The surface this antibody Fv covers, on a (2Fe-2S) ferredoxin domain-containing protein from Bacteroidota, is a patch of helices and loops with the edge of a strand alongside. It offers methionine, valine and tyrosine side chains to pack against, a threonine to hydrogen bond with, and a charged stretch to one side.

The target sequence is: MEKINVKICVGTMCYVMGGAELRDVIESLPQNILEHLNVSYSPCLGCGKGEQAPPFIEVNGKRIAGVSKNSLIQIVKEEVRNVI

The starting Fv is: VH: EVQLQESGPSLVKPSQTLSLTCSVTGDSVSRDVWSWIRKFPGNKLEYMGYITYDGRTGYHPSLKSRISITRDTSKNQHYLQLSSVTTEDTATYYCANLEDDYWGEGTLVTVSA VL: DIVLTQSPATLSVTPGDSVSLSCRASQSIYNILHWYQQKSHESPRLLIKYANMRESGIPSRFSGSGSGTDFTLSINSVETEDFGMYFCQQENRLPFTFGGGTKLEIK

The two are predicted to dock like this:
């Protein structure tokens, strides 16, 4: 069974724009969700560049901007639903 | 190329407010985080705090009651104010963009009666 | 606060020696650990970011390794321009913190 690859941006800009909460959220997910994820922490996924606002994540290679605590939870739950 | 330069008084009396300016020249990224770091005698570095391009700030908890970091975007300058200084605030003060590794030359501020 | 403990405090070496500098974090900081060099009368200079990513313009004799709590900066064949202070820094959680430094000096 393939796991869902989730990269969390750890650049300083992402951190100060709400990314710190995303790390806490991802680490606190229930085990039945976590077991489907490969979580990694990546430098700059678009910080300080382009028109899209931080914080950024990538889910299976797709970059998503402006991620909030709540939208991260929904994104991950939807991706898990799609693989079970 | 981006250059940062600190300026301000080199001597401050105890109980006064230390005020420093960081001037940024050259091309700058529109979404930046600008930091203040100080180096004490004995080579101890302390991260003091930051200001973002949109005015958000974050401060070291031990400094939170005394520190203010502000920005004037029209002048491309950032400011550090540290109130109620003591001799223990004697240090070299740097402004920096840590993500892109831009540092000012540093300015020594001595707090002495 | 996340404490970074650097060891040794001082390394006395002859040019040509290979050395390793240690940085240990009081809790996991993943790979969010950076290494700086600071020579006398200069500003800090970033060598390695995110534990093992060498910055542009940094000689290949510098390398970084580690994750979690234990990190190492390695210098293969120290050159005379390498003497000075080396600091690790974490950006995993505010307040961002620096290690106490390792002084690399000529024997």
């Amino acid at each position: 069974m393939e796991k869902i690859n989730v990269k969390i941006c750890v650049g300083t800009m992402c951190y100060v724009m709400g990314g710190a909460e995303l790390r806490d959220v991802i680490e606190s997910l229930p085990q039945n969700i976590l077991e489907h994820l490969n979580v990694s922490y990546s430098p700059c996924l678009g910080c300080g560049k382009g028109e899209q606002a931080p914080p950024f994540i990538e889910v299976n290679g797709k970059r998503i901007a402006g991620v909030s605590k709540n939208s991260l939870i929904q994104i991950v739950k939807e991706e898990v639903r799609n693989v079970i | 190329e981006v250059q940062l330069q600190e300026s301000g008084p080199s001597l401050v009396k105890p109980s006064q407010t230390l005020s420093l300016t960081c001037s940024v020249t050259g091309d700058s990224v529109s979404r930046d985080v600008w930091s203040w770091i100080r180096k004490f005698p004995g080579n101890k570095l302390e991260y003091m705090g930051y200001i973002t391009y949109d005015g958000r700030t974050g401060y070291h908890p031990s400094l939170k009651s005394r520190i203010s970091i502000t920005r004037d975007t029209s002048k491309n300058q950032h400011y550090l104010q540290l109130s109620s200084v003591t001799t223990e605030d004697t240090a070299t003060y740097y402004c920096a963009n840590l993500e892109d590794d831009y540092w000012g030359e540093g300015t020594l501020v001595t707090v002495s009666a | 606060d996340i404490v970074l403990t650097q060891s040794p405090a001082t390394l006395s070496v002859t040019p040509g020696d290979s050395v390793s500098l240690s940085c240990r974090a009081s809790q996991s900081i993943y790979n969010i650990l950076h290494w700086y060099q600071q020579k006398s009368h200069e500003s800090p200079r970033l060598l390695i970011k995110y534990a093992n990513m060498r910055e542009s313009g940094i000689p290949s004799r510098f390398s970084g390794s580690g994750s979690g709590t234990d990190f190492t900066l390695s210098i293969n064949s120290v050159e005379t321009e390498d003497f000075g202070m080396y600091f690790c820094q974490q950006e995993n959680r505010l307040p961002f913190t620096f290690g106490g430094g390792t002084k690399l000096e000529i024997k």

Numbering runs sequentially along each chain, without an antibody numbering scheme. Binder residues are labelled heavy-chain or light-chain. Every structure here, and every gain, loss or tie, is a computational estimate and not a measurement.

At the start, the heavy-chain loops cover target Met13, Val16 and Met17, while the light-chain loops cover Val10, Tyr15, Tyr41 and Pro43 and make polar contacts with Arg23, Asp24 and Glu27. Both chains reach target Thr12. Each variant is built on and compared with the template, meaning the best design so far.

The first variant is light-chain R54L, and predicted binding is essentially unchanged. This CDR-L2 position makes no steady contact with the target as either arginine or leucine, which probably explains why trading charge for a hydrophobic side chain matters so little. Light-chain Phe96 loses its packing on target Thr12 without evident cost. The template stays as it is.

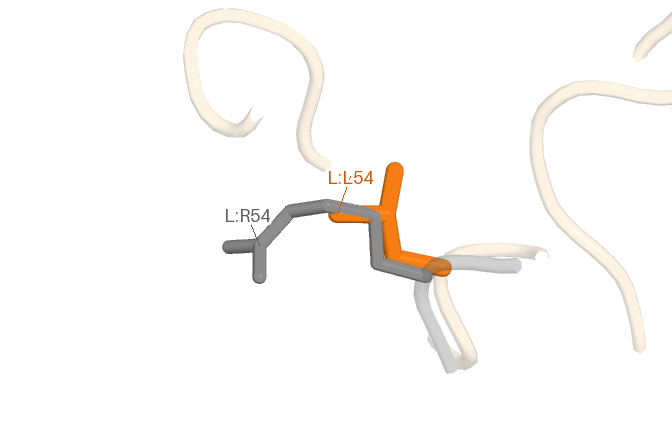
Light-chain R54L, with no target residue near enough to draw; in the close-ups the old side chain is gray, the new one orange and target residues blue. Each close-up shows one of several predicted models, with close polar atoms joined by dashes; a bond that most other predictions lack is treated as absent in the text.

Combining heavy-chain Y50D and E99S with light-chain N31K gives much lower predicted affinity. In the template, heavy-chain Tyr50 packs on target Val16, heavy-chain Glu99 lies against Gly11 and hydrogen bonds to the backbone of Thr12 and Met13, and light-chain Asn31 only grazes Tyr41. The variant cannot be placed reliably, so its contacts are unknown. Plausibly aspartate is a poor partner for valine and serine is too short to reach the backbone, but the three effects cannot be separated.

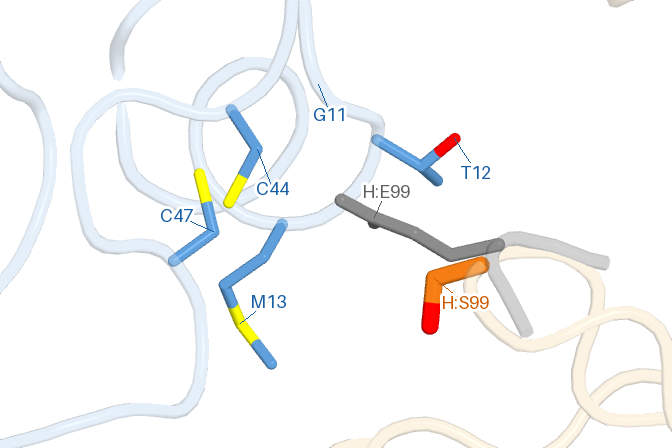
Heavy-chain E99S, laid onto the earlier design's pose, with target Gly11, Thr12, Met13, Cys44 and Cys47.

Heavy-chain Y53L on its own ranks lower. The CDR-H2 tyrosine rests on target Met13 and Met17, and aromatic rings generally pair well with methionine. Leucine has less reach and no flat face, so it may give up that packing in this template, though the modelled complex is too uncertain to show it.

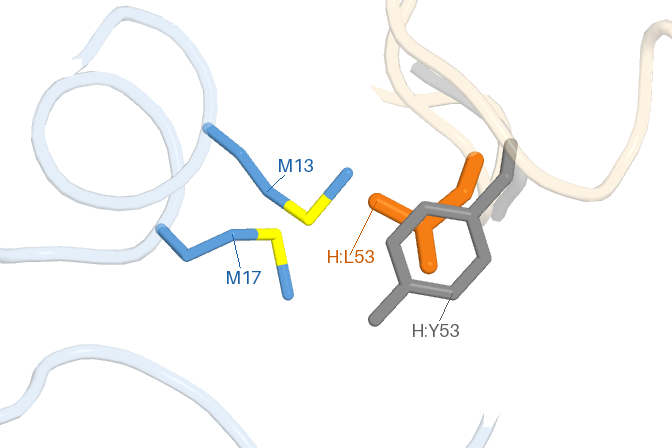
Heavy-chain Y53L beside target Met13 and Met17.

With light-chain Y50R, predicted binding is reduced. This CDR-L2 tyrosine packs on target Val10 and Pro43, both nonpolar. No dependable pose emerges for the arginine, but a flexible, charged side chain seems a poor substitute for a ring lying against valine and proline.

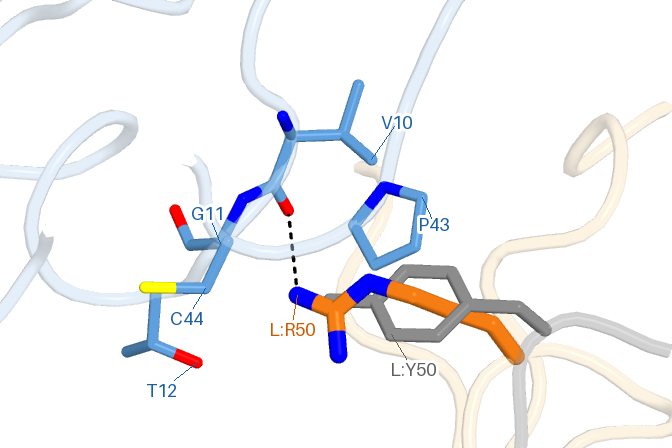
Light-chain Y50R with target Val10, Gly11, Thr12, Pro43 and Cys44.

The next variant carries heavy-chain V29I plus light-chain N31G and I32F, and it ranks far lower. Heavy-chain Val29 and light-chain Asn31 only brush target Gly48 and Tyr41, respectively, whereas light-chain Ile32 packs on Val10. Phenylalanine could crowd that spot, and glycine could loosen CDR-L1. Without a trustworthy pose or separate changes, these remain guesses.

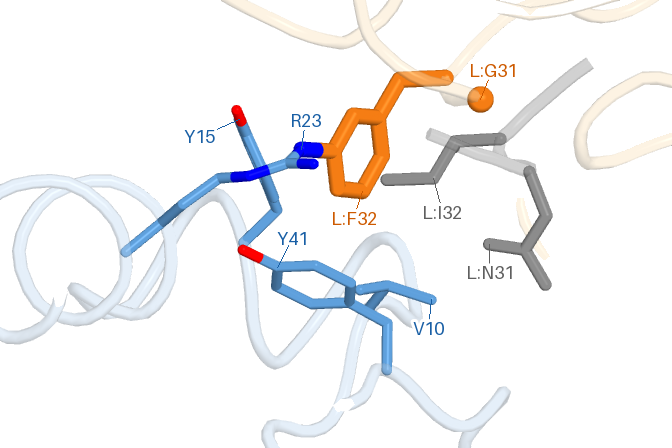
Light-chain I32F and N31G with target Val10, Tyr15, Arg23 and Tyr41.

Predicted affinity is lower for heavy-chain V33P and D54Y together with light-chain L94Y. In the template, heavy-chain Val33 packs on target Met13 and heavy-chain Asp54 hardly reaches Met17. Light-chain Leu94 both packs on Tyr15 and hydrogen bonds to it through its own backbone. Proline restricts the backbone and the tyrosines add bulk, so any of them might disturb the fit, and the variant's position on the target is unresolved.

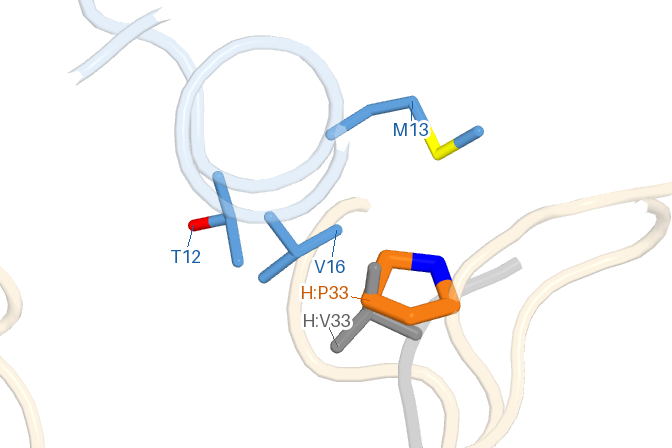
Heavy-chain V33P near target Thr12, Met13 and Val16.

Light-chain Y30F, R93K and F96Y together leave predicted binding about the same. Light-chain Phe30 cannot make the tyrosine's hydrogen bond to target Glu27, but packs on Glu27 and Tyr41. Light-chain Lys93 gives up the arginine's salt bridge with Asp24 and just skims Tyr15. Light-chain Tyr96 keeps the packing on Thr12 and adds a hydrogen bond to it, but no longer packs on Tyr15.

Elsewhere, heavy-chain Val33 gains packing on Thr12, light-chain Glu91 loses its hydrogen bond to Thr12, and heavy-chain Thr52 and Tyr53 slip off Val16 and Met17, respectively. Either gains offset losses or the lost contacts are worth little. None of these changes is kept.

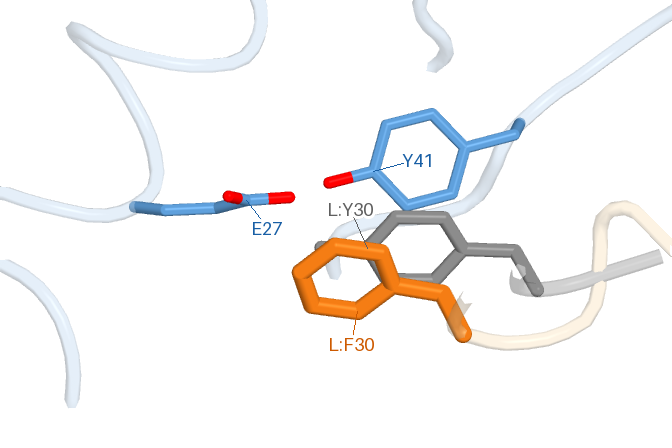
Light-chain Y30F next to target Glu27 and Tyr41.

Light-chain F96P reduces predicted binding. The CDR-L3 phenylalanine packs on target Thr12 and Tyr15, in the middle of the site. The proline variant has no reliable pose, but such a small, constrained residue would probably leave a gap and might reshape the loop.

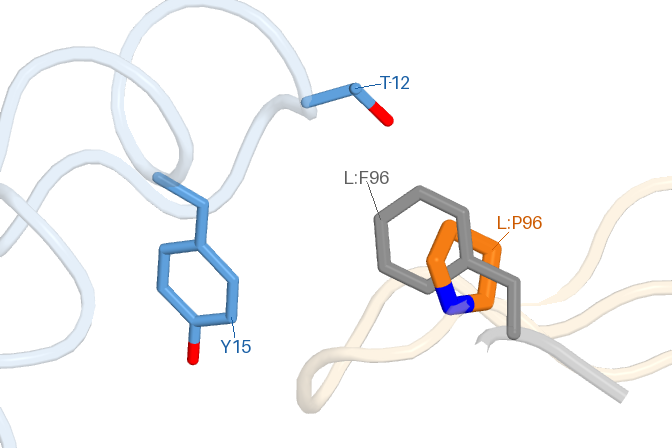
Light-chain F96P with target Thr12 and Tyr15.

For light-chain I32Y, predicted affinity is lower. Isoleucine makes a compact aliphatic contact with target Val10, and the tyrosine variant cannot be positioned with confidence. Both variants with a ring here have lost ground, which suggests limited room, although only this one isolates the position.

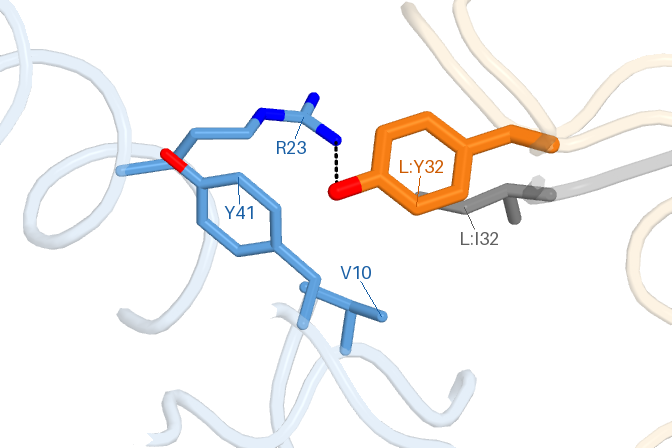
Light-chain I32Y among target Val10, Arg23 and Tyr41.

Light-chain E91R improves predicted binding. Glutamate and arginine at this CDR-L3 position both hydrogen bond to target Thr12, and the new contact is on the other chain, where heavy-chain Glu99 gains a hydrogen bond to the Thr12 side chain. One reading is that two carboxylates around the same threonine repel each other, and a positive charge lets Glu99 settle into a better position. This variant becomes the template.

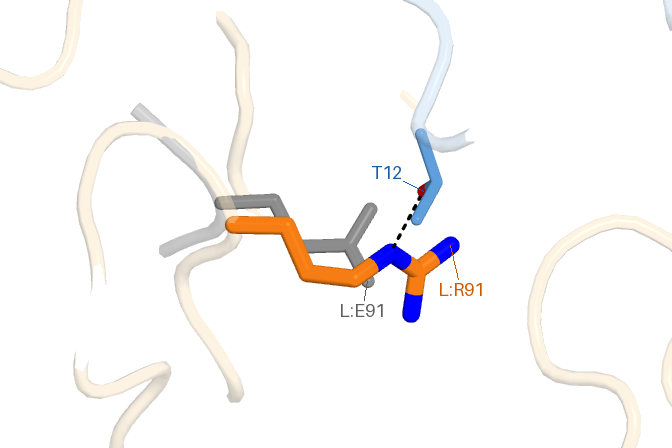
Light-chain E91R at target Thr12.

On that template, light-chain Y50F, R91Q and L94I rank much lower. The local contacts look similar: light-chain Phe50 still packs on target Val10 and Pro43 and adds Ser42, Gln91 still hydrogen bonds to Thr12, and Ile94 keeps the leucine's contacts with Tyr15.

On the heavy chain, Val33 gains packing on Thr12 and Glu99 on Gly11, but Tyr53 leaves Met17 and Glu99 loses its new hydrogen bond to Thr12. That last loss fits the idea that the positive charge of light-chain Arg91 helps, though R91Q cannot be singled out among three changes.

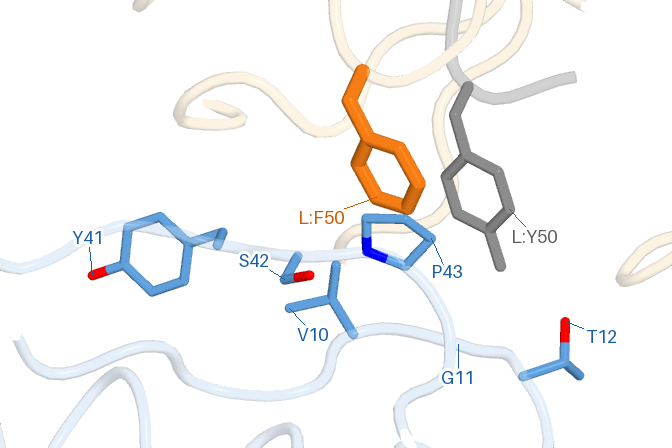
Light-chain Y50F with target Val10, Gly11, Thr12, Tyr41, Ser42 and Pro43.

Heavy-chain V29I and Y53L with light-chain F96W give much higher predicted affinity. Light-chain Trp96 packs on target Thr12 and Tyr15 as phenylalanine did, with a larger ring. Neither new heavy-chain residue holds a steady contact, whereas Val29 grazed Gly48 and Lys49 and Tyr53 packed on Met13 and Met17. Heavy-chain Val33 and Glu99 gain packing on Thr12, and light-chain Tyr30 on Arg23. The hydrogen bonds from light-chain Tyr30 to Glu27 and from light-chain Arg91 to Thr12 disappear.

It is tempting to infer that tryptophan fills the centre better, particularly as Y53L alone ranked lower on the earlier template. No variant tests F96W alone, however, so the credit belongs to the combination. All three changes join light-chain E91R in the new template.

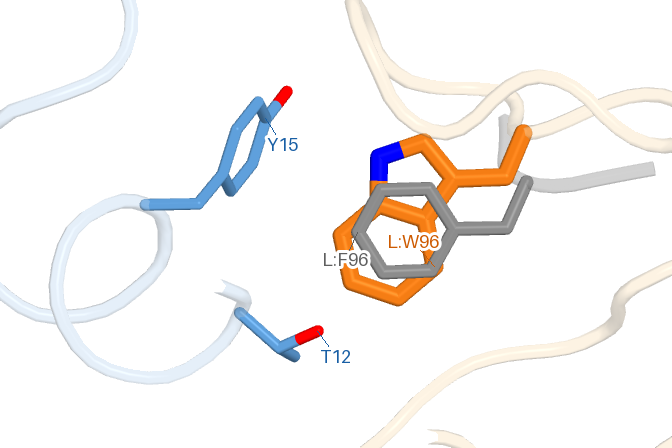
Light-chain F96W against target Thr12 and Tyr15.

Predicted binding is sharply reduced by heavy-chain D32S. The CDR-H1 aspartate only brushes target Met13, and serine brushes Met13 and Lys49, so direct contacts explain little. Heavy-chain Thr52 and Leu53 gain packing on Met17, and heavy-chain Glu99 gains a hydrogen bond to the Met13 backbone. Meanwhile heavy-chain Val33 comes off Thr12, and light-chain Tyr30 loses both its packing on Arg23 and a hydrogen bond it makes to Asp24 in this template. Such distant effects suggest that the whole Fv shifts.

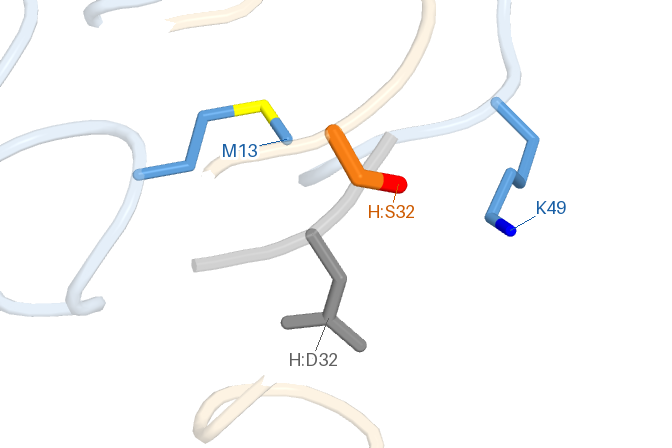
Heavy-chain D32S near target Met13 and Lys49.

Heavy-chain D32N also ranks far lower. Asparagine keeps roughly the shape of aspartate without its charge, and only grazes target Met13 and Lys49. Light-chain Arg91 regains its hydrogen bond to Thr12 and light-chain Trp96 reaches Val16, but heavy-chain Glu99 stops packing on Thr12 and light-chain Tyr30 again loses Arg23 and Asp24. With both neutral replacements faring so poorly, the carboxylate probably matters, perhaps by supporting the loop or attracting Lys49 from a distance.

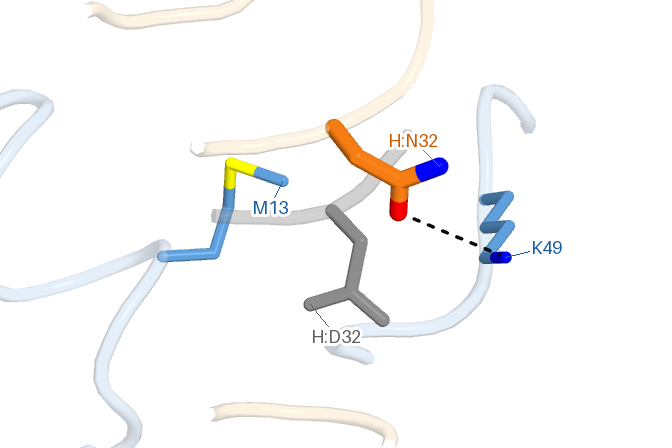
Heavy-chain D32N near target Met13 and Lys49.

Pairing heavy-chain R56Y with light-chain Y50L and L94V lowers predicted affinity. Heavy-chain Arg56 packs on target Met17, while the tyrosine finds no lasting contact. Light-chain Leu50 still covers Val10 and Pro43 and adds Ser42, and light-chain Val94 retains the contacts with Tyr15.

At the edge, heavy-chain Arg31 gains packing on Gly48 and heavy-chain Asp100 forms a salt bridge with Lys49. However, heavy-chain Glu99 loses its packing and side-chain hydrogen bond at Thr12, and light-chain Tyr30 leaves Arg23. The peripheral gains apparently do not cover these losses, whichever change causes them.

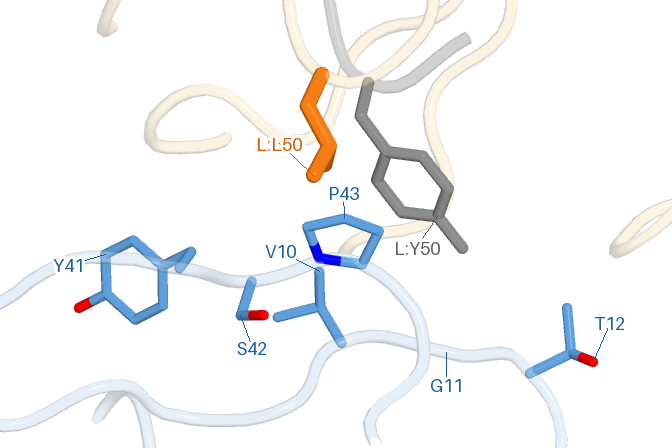
Light-chain Y50L with target Val10, Gly11, Thr12, Tyr41, Ser42 and Pro43.

Heavy-chain Y50V greatly reduces predicted binding. The CDR-H2 tyrosine packs on target Val16, which the shorter valine scarcely reaches. Heavy-chain Asp27 and Asp32 form salt bridges with Lys49 and heavy-chain Thr52 gains Met17, but heavy-chain Val33 loses Thr12 and light-chain Tyr30 loses Arg23 and Asp24. Hydrophobicity alone seems insufficient here: the size of the ring probably helps keep the Fv seated.

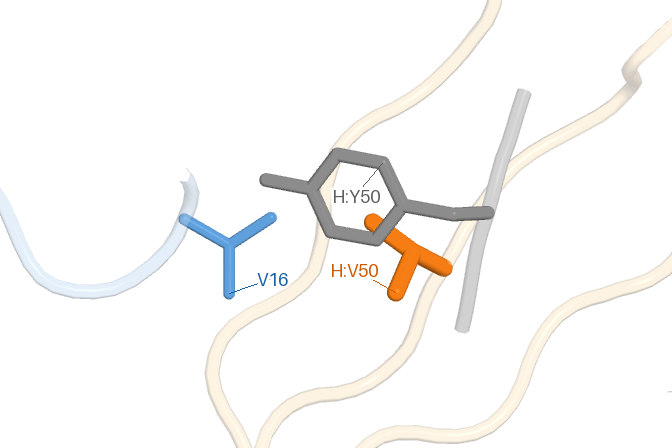
Heavy-chain Y50V opposite target Val16.

The best design overall therefore carries heavy-chain V29I and Y53L with light-chain E91R and F96W. It ranks far higher than the start, and its predicted interface is moderately confident.

Its sequence is: VH: EVQLQESGPSLVKPSQTLSLTCSVTGDSISRDVWSWIRKFPGNKLEYMGYITLDGRTGYHPSLKSRISITRDTSKNQHYLQLSSVTTEDTATYYCANLEDDYWGEGTLVTVSA VL: DIVLTQSPATLSVTPGDSVSLSCRASQSIYNILHWYQQKSHESPRLLIKYANMRESGIPSRFSGSGSGTDFTLSINSVETEDFGMYFCQQRNRLPWTFGGGTKLEIK

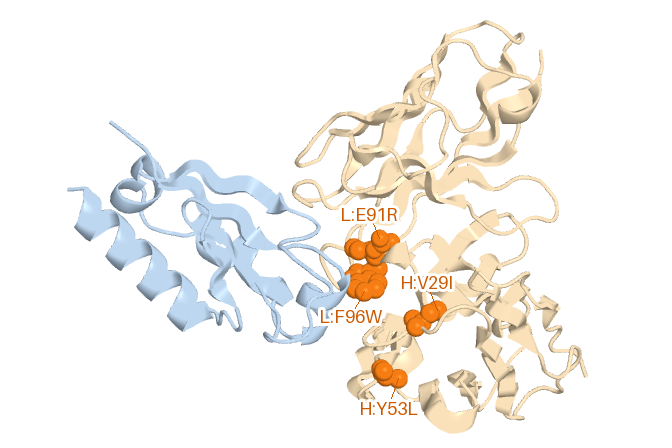
The whole final complex, with the target pale blue, the binder pale orange and the side chains that differ from the start as orange spheres.

For this target, the predictions favor close packing and hydrogen bonding around Thr12. Heavy-chain Glu99 supplies a carboxylate for its side chain and backbone, heavy-chain Val33 packs on it along with Met13 and Val16, and a large aromatic at light-chain 96 (tryptophan in the best combination) covers it and Tyr15. Arginine is preferred to glutamate at light-chain 91, even though it has no direct contact in the final model.

Around that centre, the predictions favor tyrosine at heavy-chain 50 over target Val16, tyrosine at light-chain 50 over Val10 and Pro43, a compact aliphatic side chain at light-chain 32 against Val10, and aspartate at heavy-chain 32. The best design also keeps heavy-chain Arg56 on Met17, light-chain Leu94 on Tyr15, and light-chain Tyr30, Asn92 and Arg93 along Arg23 and Asp24, though none of these is tested alone.

The changes to avoid, as modelled, are shrinking heavy-chain Tyr50, neutralizing heavy-chain Asp32, and placing arginine at light-chain 50, a ring at light-chain 32 or proline at light-chain 96. New salt bridges to target Lys49 do not rescue the variants that lose contact with Thr12 and Arg23.